# Minibinder design against a Burkholderiales helix-turn-helix protein

The target was a helix-turn-helix protein from Burkholderiales, possibly a single domain of it.

Target sequence: MLLNFTITPTRLIDLAKYKSGMELQEMAQELGYDKTRITKLKNGKCALTPTEVKYYADKAGLPFEQTICELELWKNPAAAKVWGVELSAANP

Starting minibinder: SMLKEEAEKLIKDLEFNIMEIKIIIAEDEKNGIDTKDAKKLLKAYKKLLKNLKADAKTITKKKLKAYIKDAEKLNKKLAKISRASAAANA

Co-folded model of the target and the binder:
Amino acid sequence: MLLNFTITPTRLIDLAKYKSGMELQEMAQELGYDKTRITKLKNGKCALTPTEVKYYADKAGLPFEQTICELELWKNPAAAKVWGVELSAANP
Amino acid sequence: SMLKEEAEKLIKDLEFNIMEIKIIIAEDEKNGIDTKDAKKLLKAYKKLLKNLKADAKTITKKKLKAYIKDAEKLNKKLAKISRASAAANA
Repeated sequence: MLLNFTITPTRLIDLAKYKSGMELQEMAQELGYDKTRITKLKNGKCALTPTEVKYYADKAGLPFEQTICELELWKNPAAAKVWGVELSAANP
Repeated sequence: SMLKEEAEKLIKDLEFNIMEIKIIIAEDEKNGIDTKDAKKLLKAYKKLLKNLKADAKTITKKKLKAYIKDAEKLNKKLAKISRASAAANA
């Protein structure tokens, strides 16, 4: 599947926010975040754990497996070359 | 009909792309990054969506192929803008 939207931690959280109607503070309470984690997430510069990716992807209505791959490609663009993968939507 | 189902799928895809570009615009505006190209793309998606919704009930195979081709052109632009924006906001 060819991806049209570069997913970052910030954008995934924003998608989750807009799609679910929840504010970050409300999602943070469900996930048990302290103030430090919230600040790092707002800056968009910390990695998300697989559990966080699952949570935010579910809230955003995105498939978890595709979302975690997109985040890895954002962190390490060379991964696409190593994987030999263009994420295609085409099915047999 | 399969044509109508495919048209409805494309409508949902375009609606999602509009949400994506709105997120990019909001992020860029927050950080003082130029949004001229992103706003132009948003207008193009909205126009394509409006036209497709108007044609959906009477969609033909030829018209659907043209809509898919136009959507693919916009998707390529979205990918470029999205990547440039992500790098600029990093």

All structures and binding effects here are model predictions, and experiments might show something different.

1. The first mutant combined I23A in the binder's first helix with A90G at its C-terminus. The starting design had no reliable docked position, so neither old residue had assignable contacts. This mutant was expected to be a weaker binder, and the starting design remained the current lead. It also failed to dock convincingly, leaving no structural explanation.

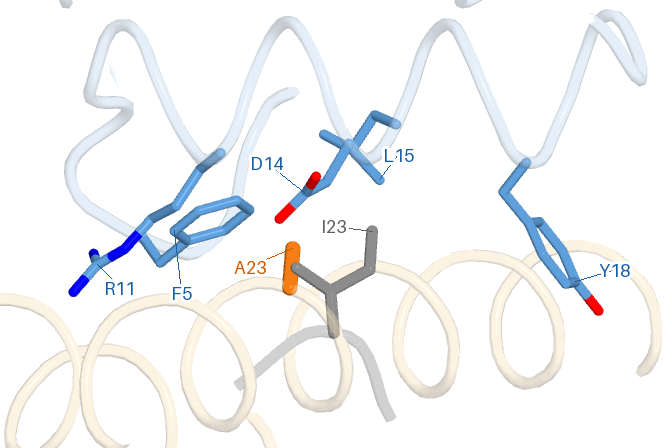
Replacement I23A near target Phe5, Arg11, Asp14, Leu15 and Tyr18, with the old side chain gray, the new one orange and target residues blue. Throughout, dashed lines are the polar contacts of just the one model drawn; a bond that most other predictions lack is treated as absent in the text.

2. I24R put a long, positive side chain in place of Ile24 in helix 1, whose contacts were likewise unknown. The replacement was predicted to be harmful and was dropped. The binder's placement stayed uncertain, so the result could not be traced to any interaction.

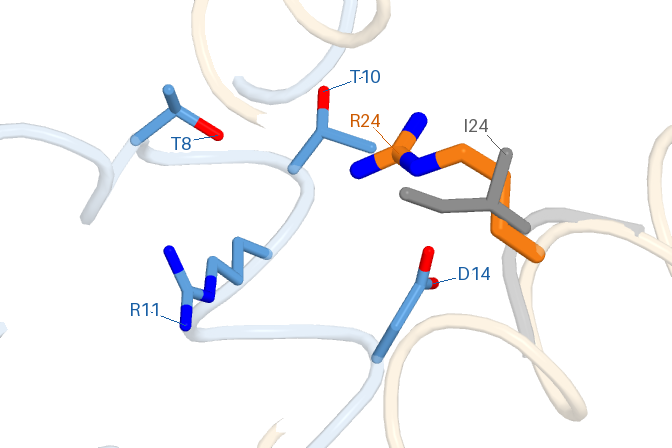
I24R near target Thr8, Thr10, Arg11 and Asp14, with the old binder overlaid on the mutant's pose.

3. E20Y exchanged an acidic helix 1 residue, also without defined contacts, for an aromatic one. The mutant was expected to be a much stronger binder and became the current lead. The complex now had a well-defined arrangement. Tyr20 lay against target Phe5, Arg11 and Leu15, and hydrogen-bonded to Arg11 and the backbone of Thr6. Tyrosine probably suited this partly nonpolar site because its ring can cover hydrophobic surface while its hydroxyl reaches polar partners.

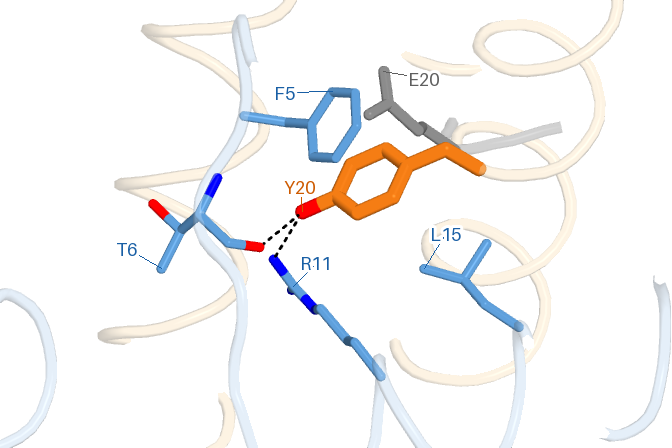
E20Y with target Phe5, Thr6, Arg11 and Leu15.

4. F16M and A86R were made together. In helix 1, Phe16 had rested on target Phe5, Leu15 and Leu62, while Ala86 in helix 3 had touched target Thr6. The pair was predicted to be very harmful and was discarded. No reliable binding position remained. Arginine may have been too bulky where alanine had fitted, but the two replacements could not be judged separately.

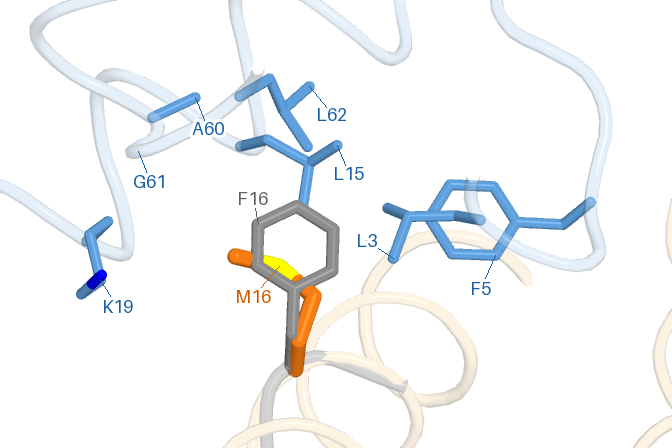
F16M with target Phe5, Leu15, Leu62 and neighboring residues.

5. F16Q placed a polar amide where Phe16 had met target Phe5, Leu15 and Leu62. A weaker binder was expected, so the lead was retained. Gln16 made no consistent contact and the binder shifted, costing Tyr20 both hydrogen bonds and its packing against target Arg11. New contacts from binder Ile24, Leu78 and Ser82 did not make up for this. Glutamine was probably too polar for the hydrophobic patch.

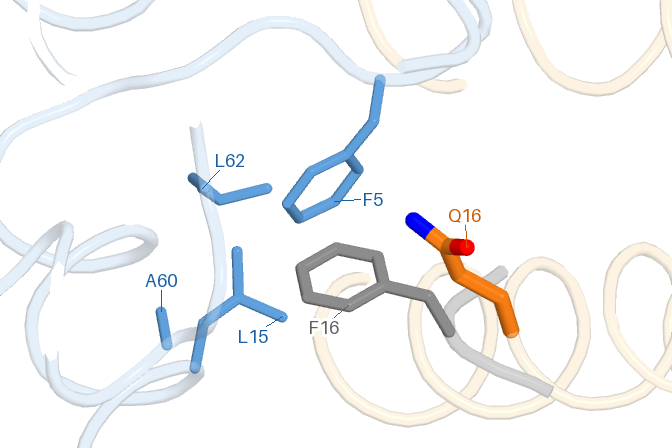
F16Q with target Phe5, Leu15, Ala60 and Leu62.

6. The next mutant carried L10I and N75M. Binder Leu10 had no lasting contact with the target, and Asn75 in helix 3 had leaned on target Asn4. Together the replacements were predicted to be very harmful, and neither was kept. Ile10 stayed off the interface and Met75 still touched Asn4. Binder Ser82 gained a hydrogen bond to target Arg11, but Leu78 left target Phe5 and Ala79 lost its backbone hydrogen bond with Asn4. Either replacement might have disturbed the seating of helix 3.

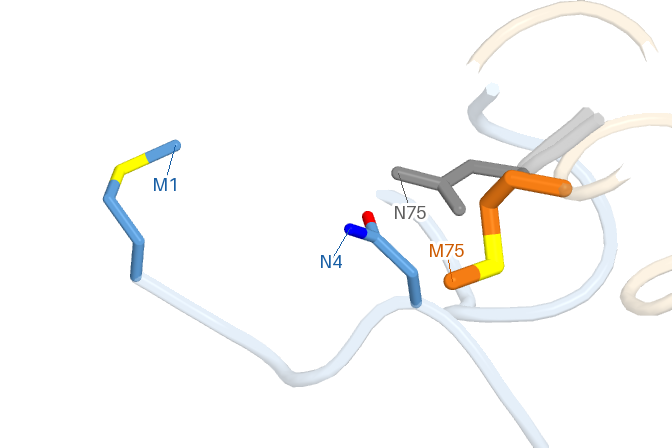
N75M with target Met1 and Asn4.

7. N17D in helix 1 was paired with T58N in a binder loop. Asn17 had only grazed target Phe5, and Thr58 had no regular partner on the target. This mutant was expected to be a far weaker binder and was set aside. Asp17 brushed target Met1 and Phe5, while Asn58 made no stable contact. Binder Ser82 gained a hydrogen bond to target Arg11, but Asn75 and Ala79 both lost their hold on target Asn4. That loss may have mattered, though its cause was not isolated.

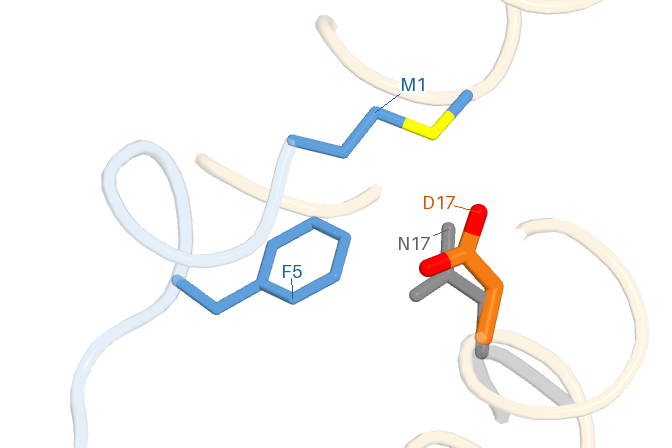
N17D with target Met1 and Phe5.

8. K22I replaced a helix 1 lysine that had no persistent contact with the target. It was predicted to be harmless but brought no clear gain, and the lead was unchanged. Ile22 did not engage the target either, which probably explained why swapping a charge for a hydrophobic group mattered so little.

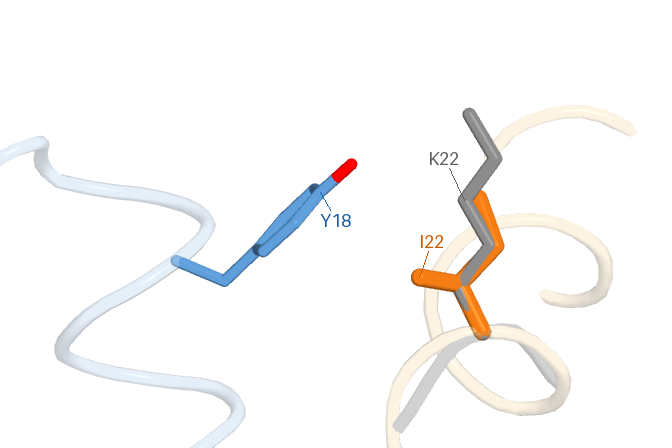
K22I with target Tyr18.

9. N17D was then combined with K22I, again altering a residue that skimmed target Phe5 and one outside the interface. The combination was expected to be a weaker binder and was not adopted. Asp17 still only skimmed Phe5, and Ile22 remained unengaged. Since K22I alone had been neutral, N17D was the likelier cause in this background, perhaps because it brought a charge near a nonpolar ring without gaining a polar partner.

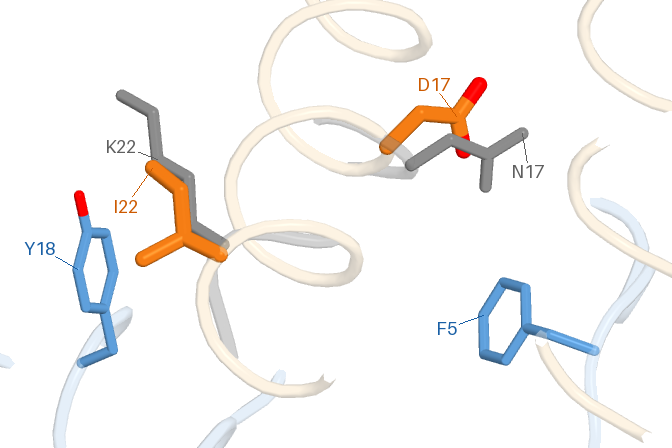
N17D and K22I with target Phe5 and Tyr18.

10. A79V enlarged a helix 3 residue whose backbone had hydrogen-bonded to the backbone of target Asn4. This single replacement was predicted to be very harmful and was rejected. The mutant could no longer be placed with confidence. A backbone bond requires the chains to approach closely, and branched valine may have obstructed that approach or fitted the helix less well than alanine.

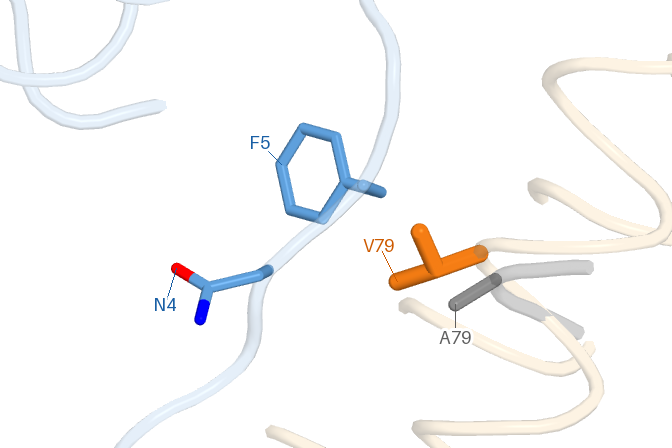
A79V with target Asn4 and Phe5.

11. F16R introduced a positive charge where Phe16 had covered target Phe5, Leu15 and Leu62. The mutant was expected to be a much weaker binder, leaving the lead as it was. Arg16 made only glancing contact with target Asn4. As with glutamine, Tyr20 lost its hydrogen bonds and its packing on target Arg11, while binder Ile24 picked up target Phe5 and Ser82 bonded to Arg11. The patch appeared to need a hydrophobic partner, which may also have kept Tyr20 in position.

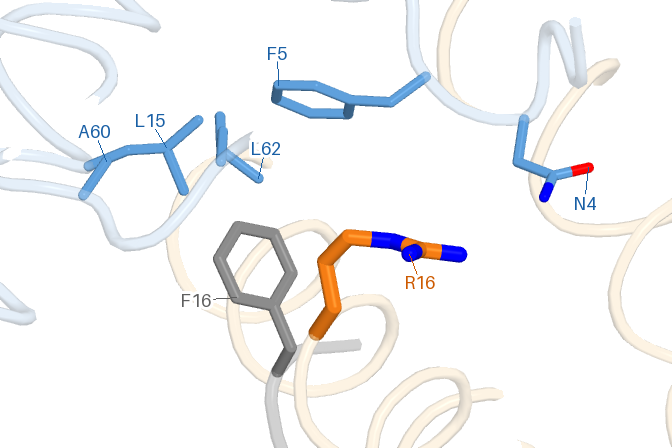
F16R with target Asn4, Phe5, Leu15, Ala60 and Leu62.

12. L10A and E27K were both in helix 1. Binder Leu10 lay outside the interface, whereas Glu27 had formed a salt bridge with target Arg11. The prediction was that the pair would be very harmful, and it was not carried forward. The binder lost its defined position. Charge reversal beside Arg11 was a plausible reason, although shortening Leu10 could also have loosened the binder's own fold.

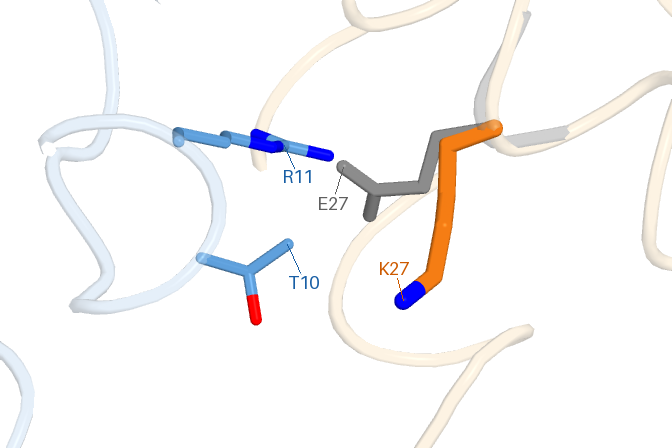
E27K near target Thr10 and Arg11, with the mutant overlaid on the lead's pose.

13. M19R was tested with E27D. Binder Met19 had nestled against target Leu15, Tyr18 and Lys19, and Glu27 had paired with target Arg11. A far weaker binder was expected, and both replacements were dropped. No dependable docking emerged. Arg19 would have brought a positive charge to a largely nonpolar surface beside target Lys19, and the shorter Asp27 might have struggled to reach Arg11. Either or both could have been responsible.

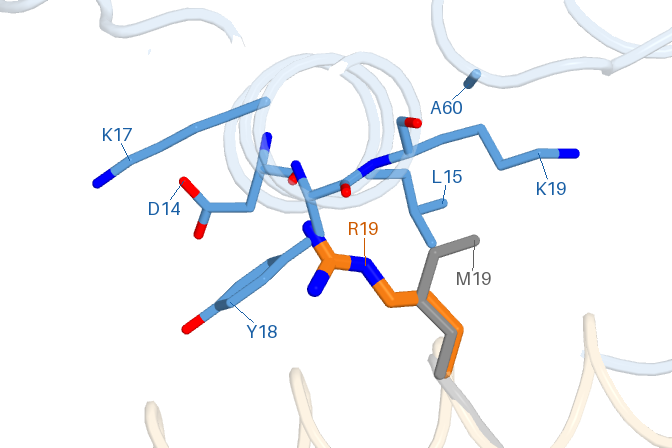
M19R near target Asp14, Leu15, Tyr18 and Lys19, with the mutant overlaid on the lead's pose.

14. I23V and I24S shortened adjacent residues in helix 1. Ile23 had sat against target Asp14, Leu15 and Tyr18, and Ile24 had made marginal contact with target Arg11. The pair was predicted to be helpful, and this mutant became the current lead. Val23 kept those contacts and added Arg11, against which Ser24 also packed. Binder Asp28 gained a salt bridge to Arg11, Glu27 touched target Thr10, and the backbone of Arg83 hydrogen-bonded to target Thr6. Smaller side chains may have let the helix settle closer around Arg11, though neither replacement was tested alone.

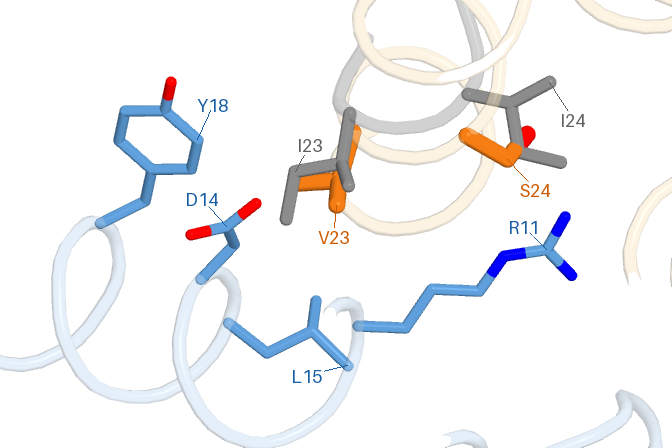
I23V and I24S with target Arg11, Asp14, Leu15 and Tyr18.

15. F16W and L78T were applied to the new lead. Phe16 had contacted target Phe5, Leu15 and Leu62, and Leu78 in helix 3 had also touched Phe5. The mutant was expected to be a weaker binder and was passed over. Trp16 kept Leu15 and Leu62 and hydrogen-bonded to the backbone of target Ala60, but left Phe5. Thr78 still touched Phe5, and binder Asn17 now packed there too. However, binder Ala79, Ser82 and Arg83 lost their contacts with target Asn4, Phe5 and Thr6, respectively. The larger ring or the smaller threonine could have displaced helix 3.

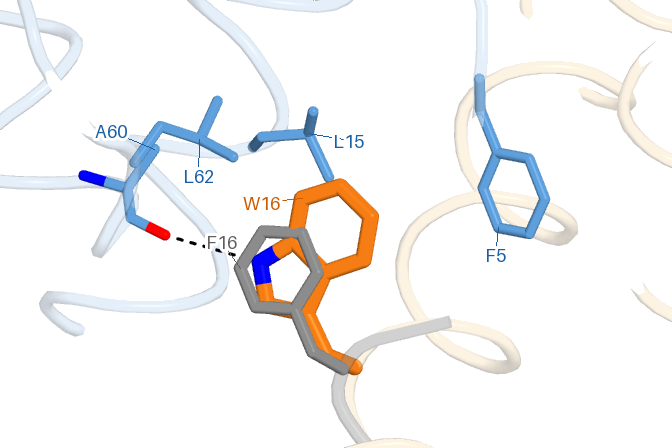
F16W with target Phe5, Leu15, Ala60 and Leu62.

16. E27K was next made alone, at a glutamate that touched target Thr10 and formed a salt bridge with target Arg11. It was predicted to be very harmful, and the lead stood. The mutant had no credible docked arrangement. Lysine presumably turned attraction to Arg11 into repulsion, which suggested that this replacement could have been enough to explain mutant 12.

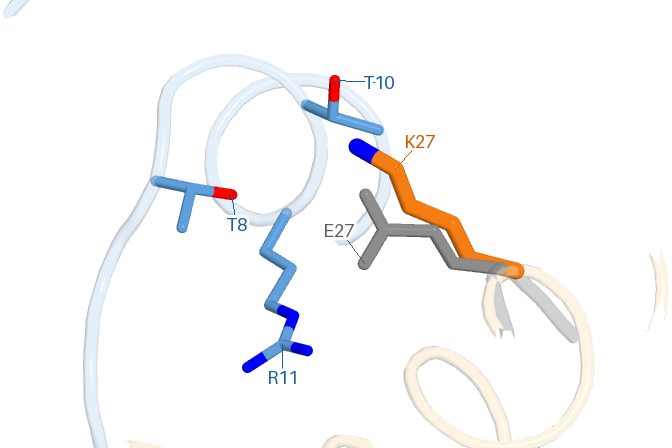
E27K near target Thr8, Thr10 and Arg11, with the mutant overlaid on the lead's pose.

17. F16M was combined with N17D. Phe16 had lain on target Phe5, Leu15 and Leu62, while Asn17 had just reached Phe5. This mutant was expected to be a stronger binder and took over as the current lead. Met16 packed against target Phe5, Leu62 and Pro63, and Asp17 both touched and hydrogen-bonded to target Asn4. Binder Leu78 also gained contact with Asn4. Against this, Glu27 left target Thr10 and sat near the like-charged Asp14, and Arg83 lost its bond to target Thr6. Both replacements had appeared in unfavorable mutants, so context evidently mattered. Flexible methionine may have preserved hydrophobic packing while letting Asp17 find a polar partner, but their contributions were not separated.

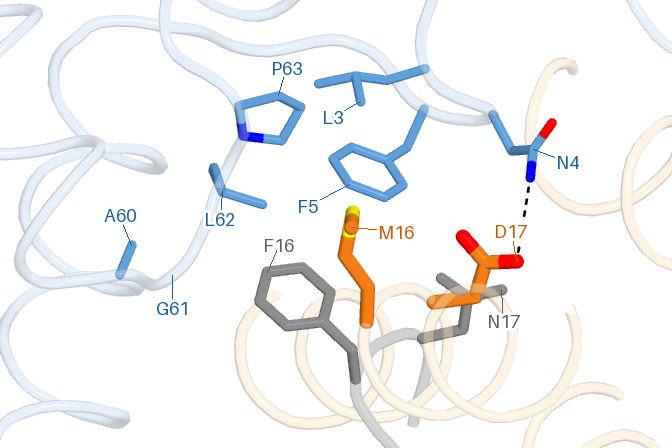
F16M and N17D with target Asn4, Phe5, Leu62, Pro63 and neighboring residues.

Mutant 17 was the best design overall, carrying F16M, N17D, E20Y, I23V and I24S. It was expected to be a much stronger binder than the starting design, and its interface was modelled with confidence.

Final sequence: SMLKEEAEKLIKDLEMDIMYIKVSIAEDEKNGIDTKDAKKLLKAYKKLLKNLKADAKTITKKKLKAYIKDAEKLNKKLAKISRASAAANA

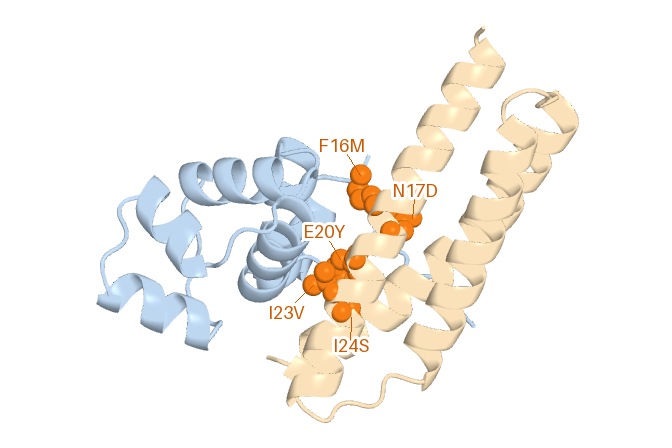
The final complex, with the target pale blue, the binder pale orange and side chains that differ from the start as orange spheres.

The predictions favored a binder whose first helix covered the target's hydrophobic surface and surrounded Arg11 with polar partners. Tyrosine at binder position 20 gave the clearest single gain, packing on target Phe5 and Leu15 while hydrogen-bonding to Thr6 and Arg11. Position 16 favored a hydrophobic side chain, phenylalanine or, alongside Asp17, methionine, against target Phe5 and Leu62. Binder Met19 and Val23 covered target Leu15 and Tyr18. Acidic residues at binder positions 27 and 28 formed salt bridges with Arg11, and the small Ser24 hydrogen-bonded to it in the final model.

Helix 3 held the target's N-terminal stretch, from Asn4 to Thr6, through binder Asn75, Leu78, Ala79, Ser82 and Ala86, with alanine preferred over valine at 79. Aspartate at binder position 17 appeared in a favored design only when it bonded to target Asn4. The predictions argued most clearly against glutamine or arginine at binder position 16, lysine at 27 and valine at 79. Arginine at 19 or 86 was also suspect, though each was seen only alongside another replacement.